Q: The target is a YmaF family protein from Clostridium, possibly just one domain of it: MEKHSHAYSGSTTYNDGHIHHYGGVTAKAKSGVPHCHYMEGTTTYYEDHEHEYCTKTGPVIMLPNGLHYHYFETRVKLADGHIHYISGFTSAD

The starting binder is a nanobody: QVQLVESGGGLVQAGGSLRLSCAASGFTVSDFAMYWYRQAPGKEREWVAAIFSRIDLTEYADSVKGRFTISRDNAKNTVYLQMNSLKPEDTAVYYCYVYIDEDYWGQGTQVTVSA

This is the structural model for those sequences.
Amino acid sequence: MEKHSHAYSGSTTYNDGHIHHYGGVTAKAKSGVPHCHYMEGTTTYYEDHEHEYCTKTGPVIMLPNGLHYHYFETRVKLADGHIHYISGFTSAD
Amino acid sequence: QVQLVESGGGLVQAGGSLRLSCAASGFTVSDFAMYWYRQAPGKEREWVAAIFSRIDLTEYADSVKGRFTISRDNAKNTVYLQMNSLKPEDTAVYYCYVYIDEDYWGQGTQVTVSA
């Protein structure tokens, strides 16, 4: 069956005096049925650390043109004694 | 320990209403996206509704849009699913769900809608 993925990028919330950036491509999921995507990665390295994240997007959000995208939000893993949150929308596919 | 406990299920006639509750412990419901899923006999578990924490957004499966409403009460650390205009097709076990580094599911609450 056909599968697809989405691109994403953004900045973390501000905490401990800084932010990080992140970006990547979600894991693939089956097209044409209700679904979510797993996404995982590592933020940019800054202030001598980085944060890992692993989560699942929210469900399909349909656009009028028949393309769809997903909202995501999660807490990054603890590093250097603190955390940040990431949130945003994936690219349309 | 993350725990999710659903309640409020029962037997109801078509056209009726029920409100499900998901009491959470071990985390704050306002910090994470929260979801309702359901599973009918012989079918795969399907997503029903979502409420997000970082943006004021709720989303629903097409089959329940306009009939179901997800909400939360942060003071009680509880998520709700208000189900109106119930149909026999809504008969299922309903599960509360959150992802915090891994999947967490409640035990489920049975909803049975008679014709």

Where do they meet?

A: On target strands carrying Tyr38, Glu52 to Lys56, Tyr71, Glu73, Arg75 and Tyr85, and on loop residues including Pro59 and Lys77. All structures and binding changes here are a model's predictions, not observations. Numbering is sequential along each chain, without an antibody scheme. Every swap is in the nanobody, and each trial is compared with the template, the best design so far.

Q: What does Ala33Leu/Tyr97Thr, in CDR1 and CDR3, do?

A: Predicted binding is reduced. Ala33 lies against target Glu73 and hydrogen-bonds to it through the backbone, while Tyr97 touches and hydrogen-bonds to target Lys56. The variant cannot be placed reliably. Leucine may crowd its site, or threonine may fall short of the lysine.

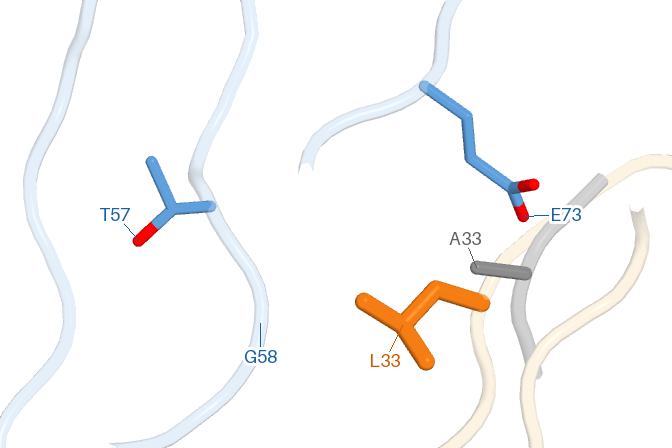
Ala33Leu near Thr57, Gly58 and Glu73, with the old side chain gray, the new one orange and target residues blue. These views use one predicted model apiece and draw its polar contacts as dashes; some don't hold up in repeat predictions, and the text doesn't count them.

Q: And Tyr35Arg in CDR1?

A: Predicted binding is much weaker. Tyr35 only grazes the target's Thr57 to Pro59 loop, and the arginine variant's position is uncertain. A positive charge may be unwelcome so near target Lys56.

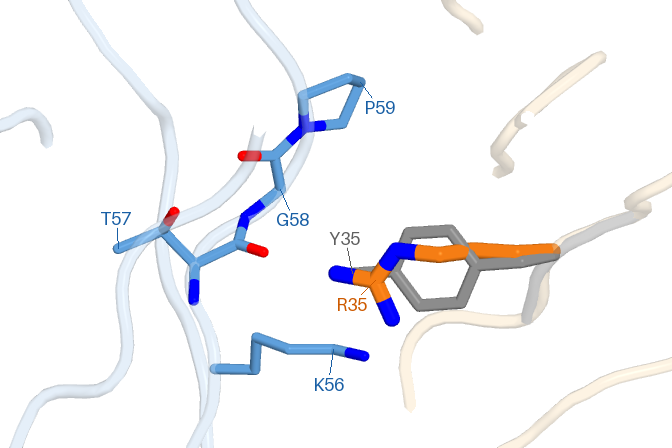
Tyr35Arg, overlaid on the earlier design's pose, near target Lys56 to Pro59.

Q: What about Tyr97Asn/Asp101Phe, both in CDR3?

A: Predicted binding is improved, and this becomes the template. Asn97 keeps the hydrogen bond to target Lys56. Where Asp101 hardly reaches target Lys77, Phe101 rests against it and against target Tyr53 and Cys54, plausibly burying more surface. The binder's Asp31 also gains a salt bridge to target Arg75, though Ala33 loses contact with target Glu73. This trial alone cannot divide the credit.

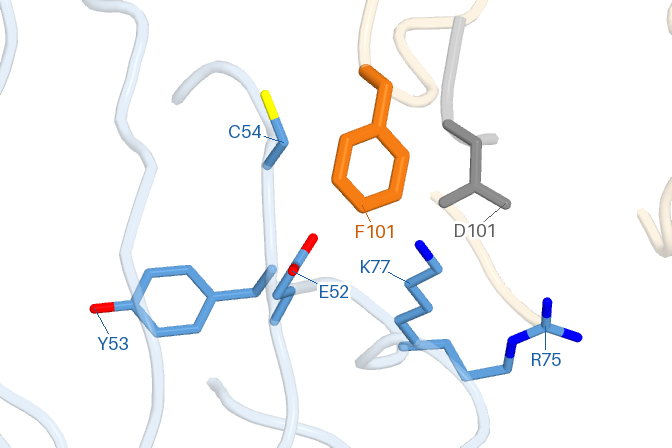
Asp101Phe beside target Glu52, Tyr53, Cys54, Arg75 and Lys77.

Q: How does Glu59Gln in CDR2 fare?

A: Predicted binding is much stronger, so the swap joins the template. Both side chains touch target Pro59, but glutamine adds hydrogen bonds to the backbone of target Pro59 and Val60. Its amide can donate to backbone carbonyls, as a charged glutamate cannot, and shedding the charge may itself help.

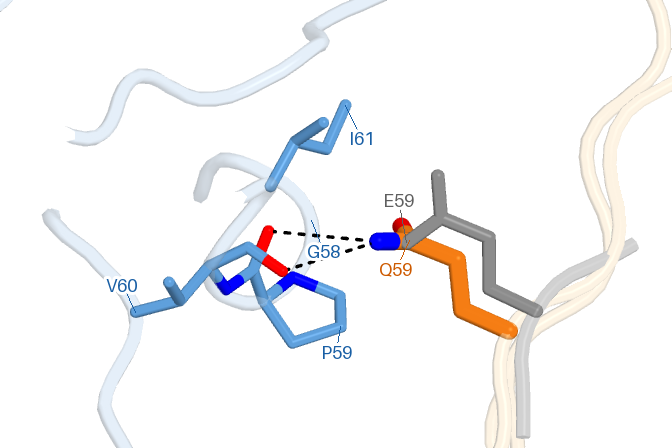
Glu59Gln alongside target Gly58 to Ile61.

Q: Staying in CDR2, what of Phe52His/Ser53Asp?

A: The pair is predicted to be strongly deleterious. Phe52 spans target Gly58, Tyr71 and Glu73, whereas the smaller, more polar histidine retains only Tyr71. Asp53 keeps serine's backbone hydrogen bond to target Glu73 but brings one acid near another. Either change could be responsible.

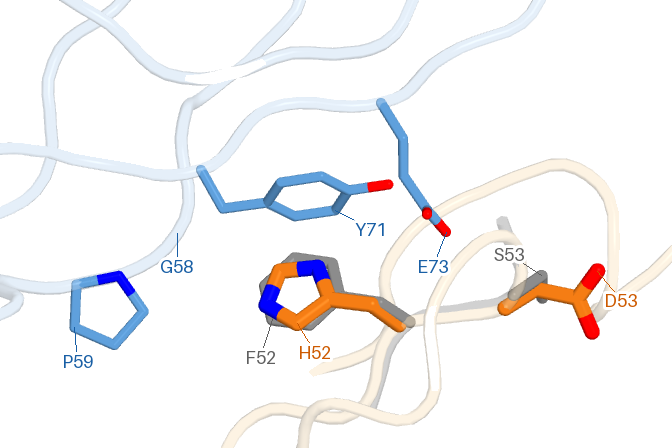
Phe52His/Ser53Asp with target Gly58, Pro59, Tyr71 and Glu73.

Q: What happens with Asn97Tyr/Tyr99Phe in CDR3?

A: Predicted binding is essentially unchanged, and the template stays. Tyr97 hydrogen-bonds to target Lys56 as asparagine does, and Phe99 covers the same target residues as Tyr99: Tyr38, Cys54, Thr55 and Lys56. Since restoring Tyr97 appears to cost little, Phe101 is the likelier source of the earlier CDR3 gain.

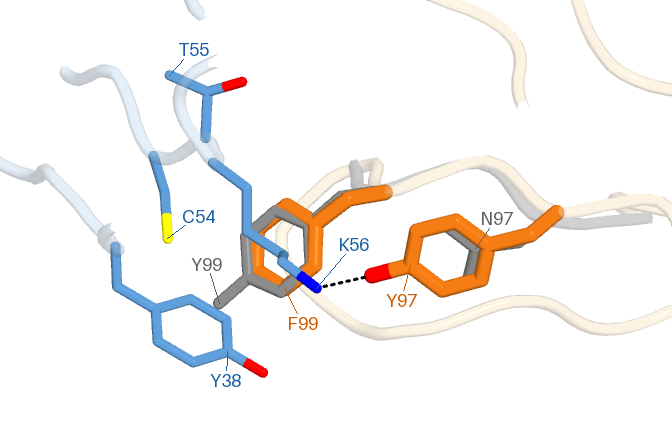
Asn97Tyr/Tyr99Phe near target Tyr38 and Cys54 to Lys56.

Q: And Asp31Leu/Tyr99Trp, in CDR1 and CDR3?

A: Predicted binding is weaker. Asp31 forms a salt bridge with target Arg75 and a hydrogen bond with target Tyr85; leucine can make neither and just brushes Tyr85. Trp99 preserves tyrosine's contacts and adds a hydrogen bond to the backbone of target Cys54. That points to the lost aspartate, although tryptophan's bulk may contribute.

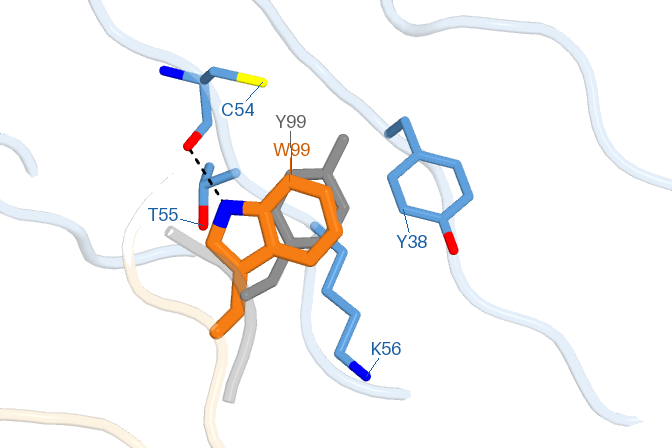
Tyr99Trp against target Tyr38 and Cys54 to Lys56.

Q: What comes of Phe52Tyr/Leu57Met in CDR2?

A: These swaps are predicted to be beneficial, and both enter the template. Tyr52 still lies on target Tyr71 and Glu73, though no longer Gly58, and Met57 touches Tyr71 as leucine does. The contacts do not explain the gain. The binder's Gln59 even loses its hydrogen bonds to the target backbone, so its advantage may not rest on them alone.

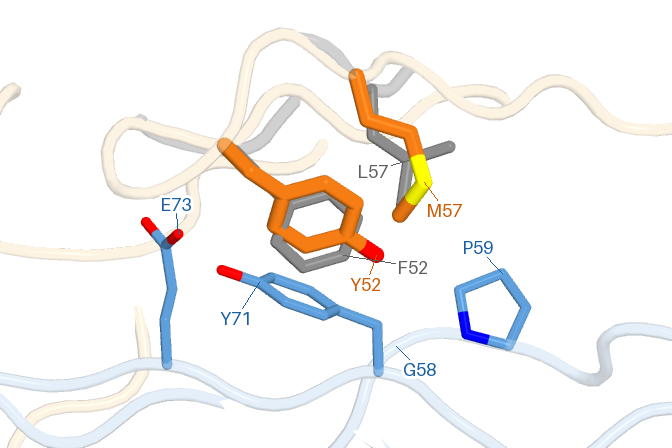
Phe52Tyr/Leu57Met beside target Gly58, Pro59, Tyr71 and Glu73.

Q: What is the effect of Tyr99Glu in CDR3?

A: Predicted binding is sharply reduced. Glutamate hydrogen-bonds to target Thr55 and the Lys56 backbone but gives up the ring's packing against target Tyr38, Cys54 and Lys56. The salt bridge from binder Asp31 to target Arg75 also goes. Polar bonds seem a poor substitute for a broad ring here.

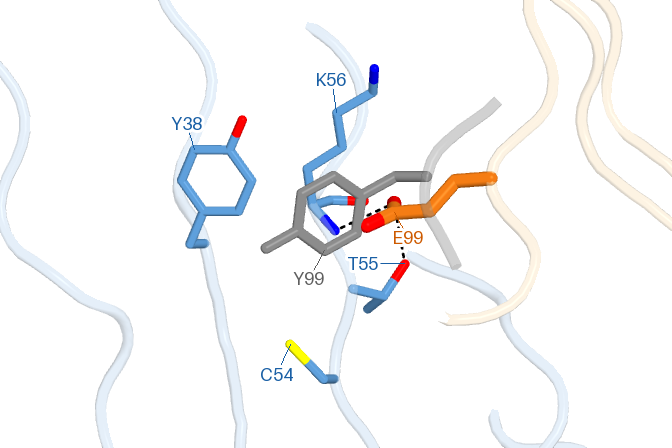
Tyr99Glu with target Tyr38 and Cys54 to Lys56.

Q: And Phe101Tyr, in the same loop?

A: The swap is predicted to be neutral and is not kept. Phenylalanine contacts target Glu52, Tyr53, Cys54 and Lys77. Tyrosine keeps the Cys54 contact and hydrogen-bonds to the Glu52 backbone, perhaps offsetting the lost packing.

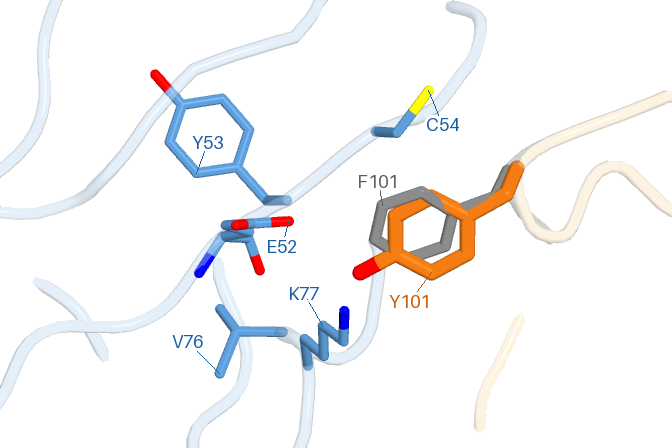
Phe101Tyr near target Glu52 to Cys54, Val76 and Lys77.

Q: How about Tyr52Ala/Phe101His, in CDR2 and CDR3?

A: Predicted binding is far weaker. Ala52 still touches target Tyr71 but not Glu73, and His101 keeps target Lys77 while losing Glu52 through Cys54. Coverage shrinks at both sites, which probably explains the drop, though their shares are unknown.

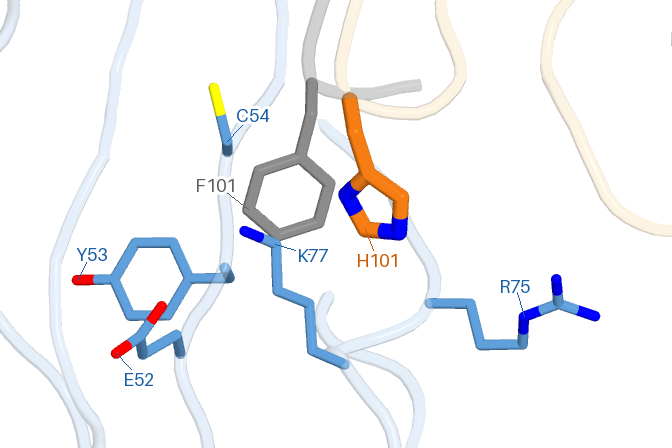
Phe101His beside target Glu52 to Cys54, Arg75 and Lys77.

Q: What does Ile55Trp in CDR2 do?

A: It reduces predicted binding. Tryptophan sits on target Tyr71 just as isoleucine does, finding no new partner for its extra bulk. Binder Phe101 also slips off target Glu52, but the contacts offer no clear cause.

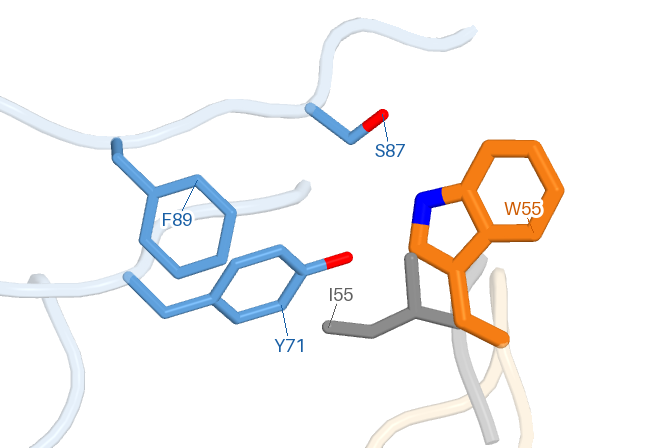
Ile55Trp near target Tyr71, Ser87 and Phe89.

Q: And Ala33Glu/Asp103Glu, in CDR1 and CDR3?

A: This combination is predicted to be highly deleterious. Ala33 makes only glancing contact with target Glu73 in this template, whereas Glu33 presses a like charge against it, despite gaining a backbone hydrogen bond. Glu103 retains aspartate's salt bridge to target Lys56 and hydrogen bond to target Tyr38. Repulsion at position 33 is therefore the likelier cause.

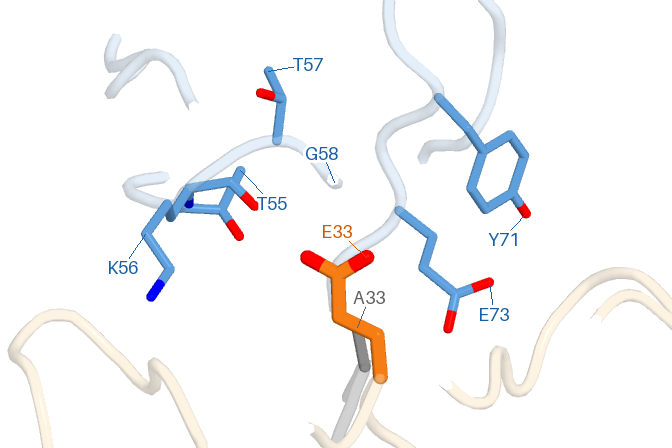
Ala33Glu with target Thr55 to Gly58, Tyr71 and Glu73.

Q: What follows from Tyr52Gly in CDR2?

A: Predicted binding is greatly reduced. Glycine removes the ring that rests on target Tyr71 and Glu73, and no dependable binding arrangement emerges. As a lone swap, it supports the need for that ring, though glycine may also loosen the loop.

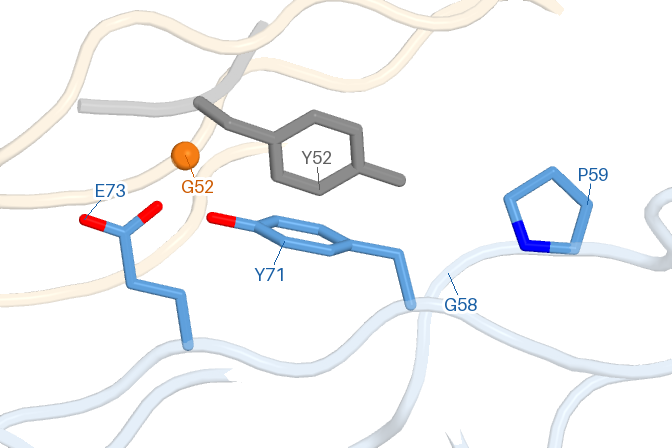
Tyr52Gly near target Gly58, Pro59, Tyr71 and Glu73.

Q: How does Tyr35Ser/Ser53Asp, in CDR1 and CDR2, compare?

A: Predicted binding is weaker. Tyr35 leans on target Lys56 in this template, while the short serine makes no lasting contact. Asp53 again preserves the backbone hydrogen bond to target Glu73 while adding negative charge nearby. Lost packing, repulsion or both could account for it.

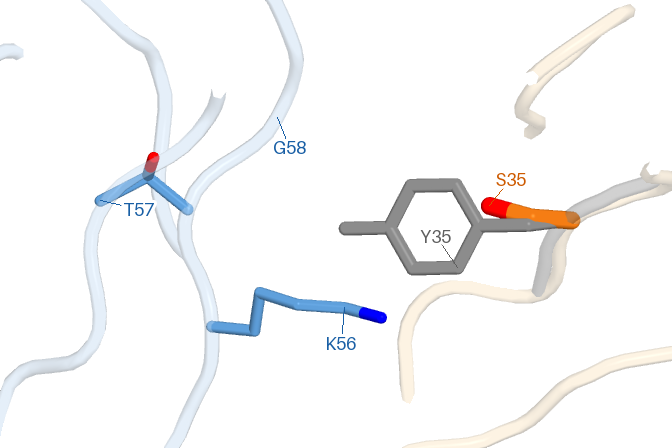
Tyr35Ser beside target Lys56, Thr57 and Gly58.

Q: What about Tyr99Phe by itself in CDR3?

A: Predicted binding is about the same, and Tyr99 stays. Both rings cover target Tyr38, Cys54, Thr55 and Lys56, so the hydroxyl appears dispensable.

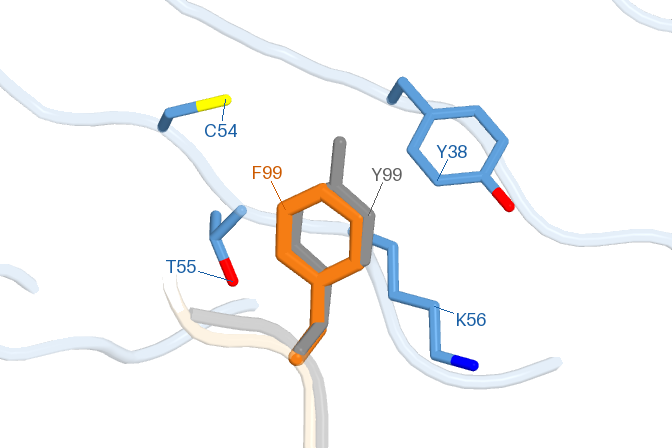
Tyr99Phe against target Tyr38 and Cys54 to Lys56.

Q: And Arg54Ile/Tyr99Val, in CDR2 and CDR3?

A: The swaps are predicted to be deleterious. Ile54 keeps arginine's backbone hydrogen bond to target Glu73 and its contacts with Glu73, Tyr85 and Ser87. Val99 holds target Thr55 and Lys56 but no longer reaches Tyr38 or Cys54. The missing ring is a plausible cause, although losing a positive charge near Glu73 could also matter.

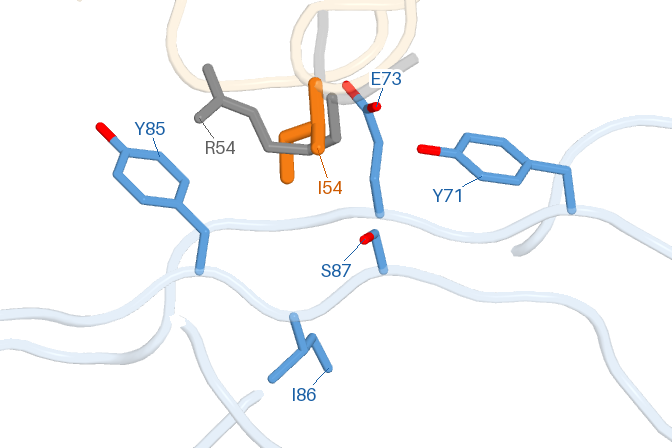
Arg54Ile near target Tyr71, Glu73 and Tyr85 to Ser87.

Q: Which design is best overall?

A: The one carrying Phe52Tyr/Leu57Met/Glu59Gln/Tyr97Asn/Asp101Phe. Its predicted binding is much stronger than the starting nanobody's, and its interface is modelled with confidence.

Its sequence is: QVQLVESGGGLVQAGGSLRLSCAASGFTVSDFAMYWYRQAPGKEREWVAAIYSRIDMTQYADSVKGRFTISRDNAKNTVYLQMNSLKPEDTAVYYCNVYIFEDYWGQGTQVTVSA

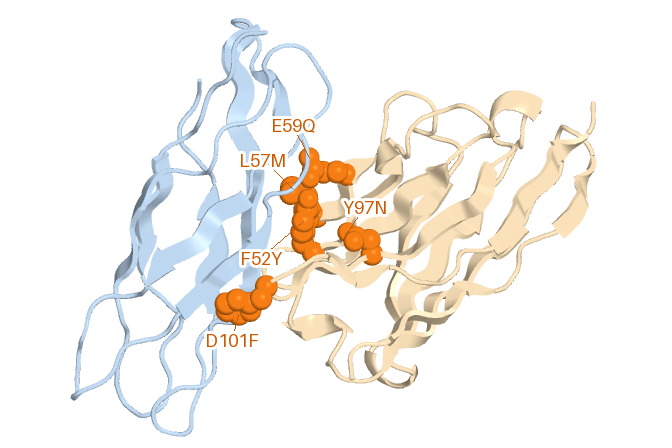
The final complex, with the target pale blue, the binder pale orange and side chains that differ from the start as orange spheres.

Q: So what does this target want from a binder?

A: The predictions favor aromatic rings at three binder positions: 52 over target Tyr71 and Glu73, 99 across target Tyr38 and Cys54 to Lys56, and 101 by target Glu52 to Cys54 and Lys77. Phenylalanine or tyrosine serves at each. At binder position 59, neutral glutamine is clearly preferred to glutamate against the target's Pro59 loop.

Polar partners complete the modelled interface. Binder Asp31 pairs with target Arg75. Target Lys56 receives a salt bridge from binder Asp103, hydrogen bonds from Tyr37 and from asparagine or tyrosine at 97, and packing from Tyr35. The backbones of binder Ser53 and Arg54 hold target Glu73, while Ile55 and Met57 give target Tyr71 nonpolar cover.

Single swaps argue against glycine at binder position 52, glutamate at 99, arginine at 35 and tryptophan at 55. With less certainty, because the swaps come in pairs, the predictions also disfavor acids at 33 or 53 near target Glu73, losing Asp31, and histidine in place of the rings at 52 or 101.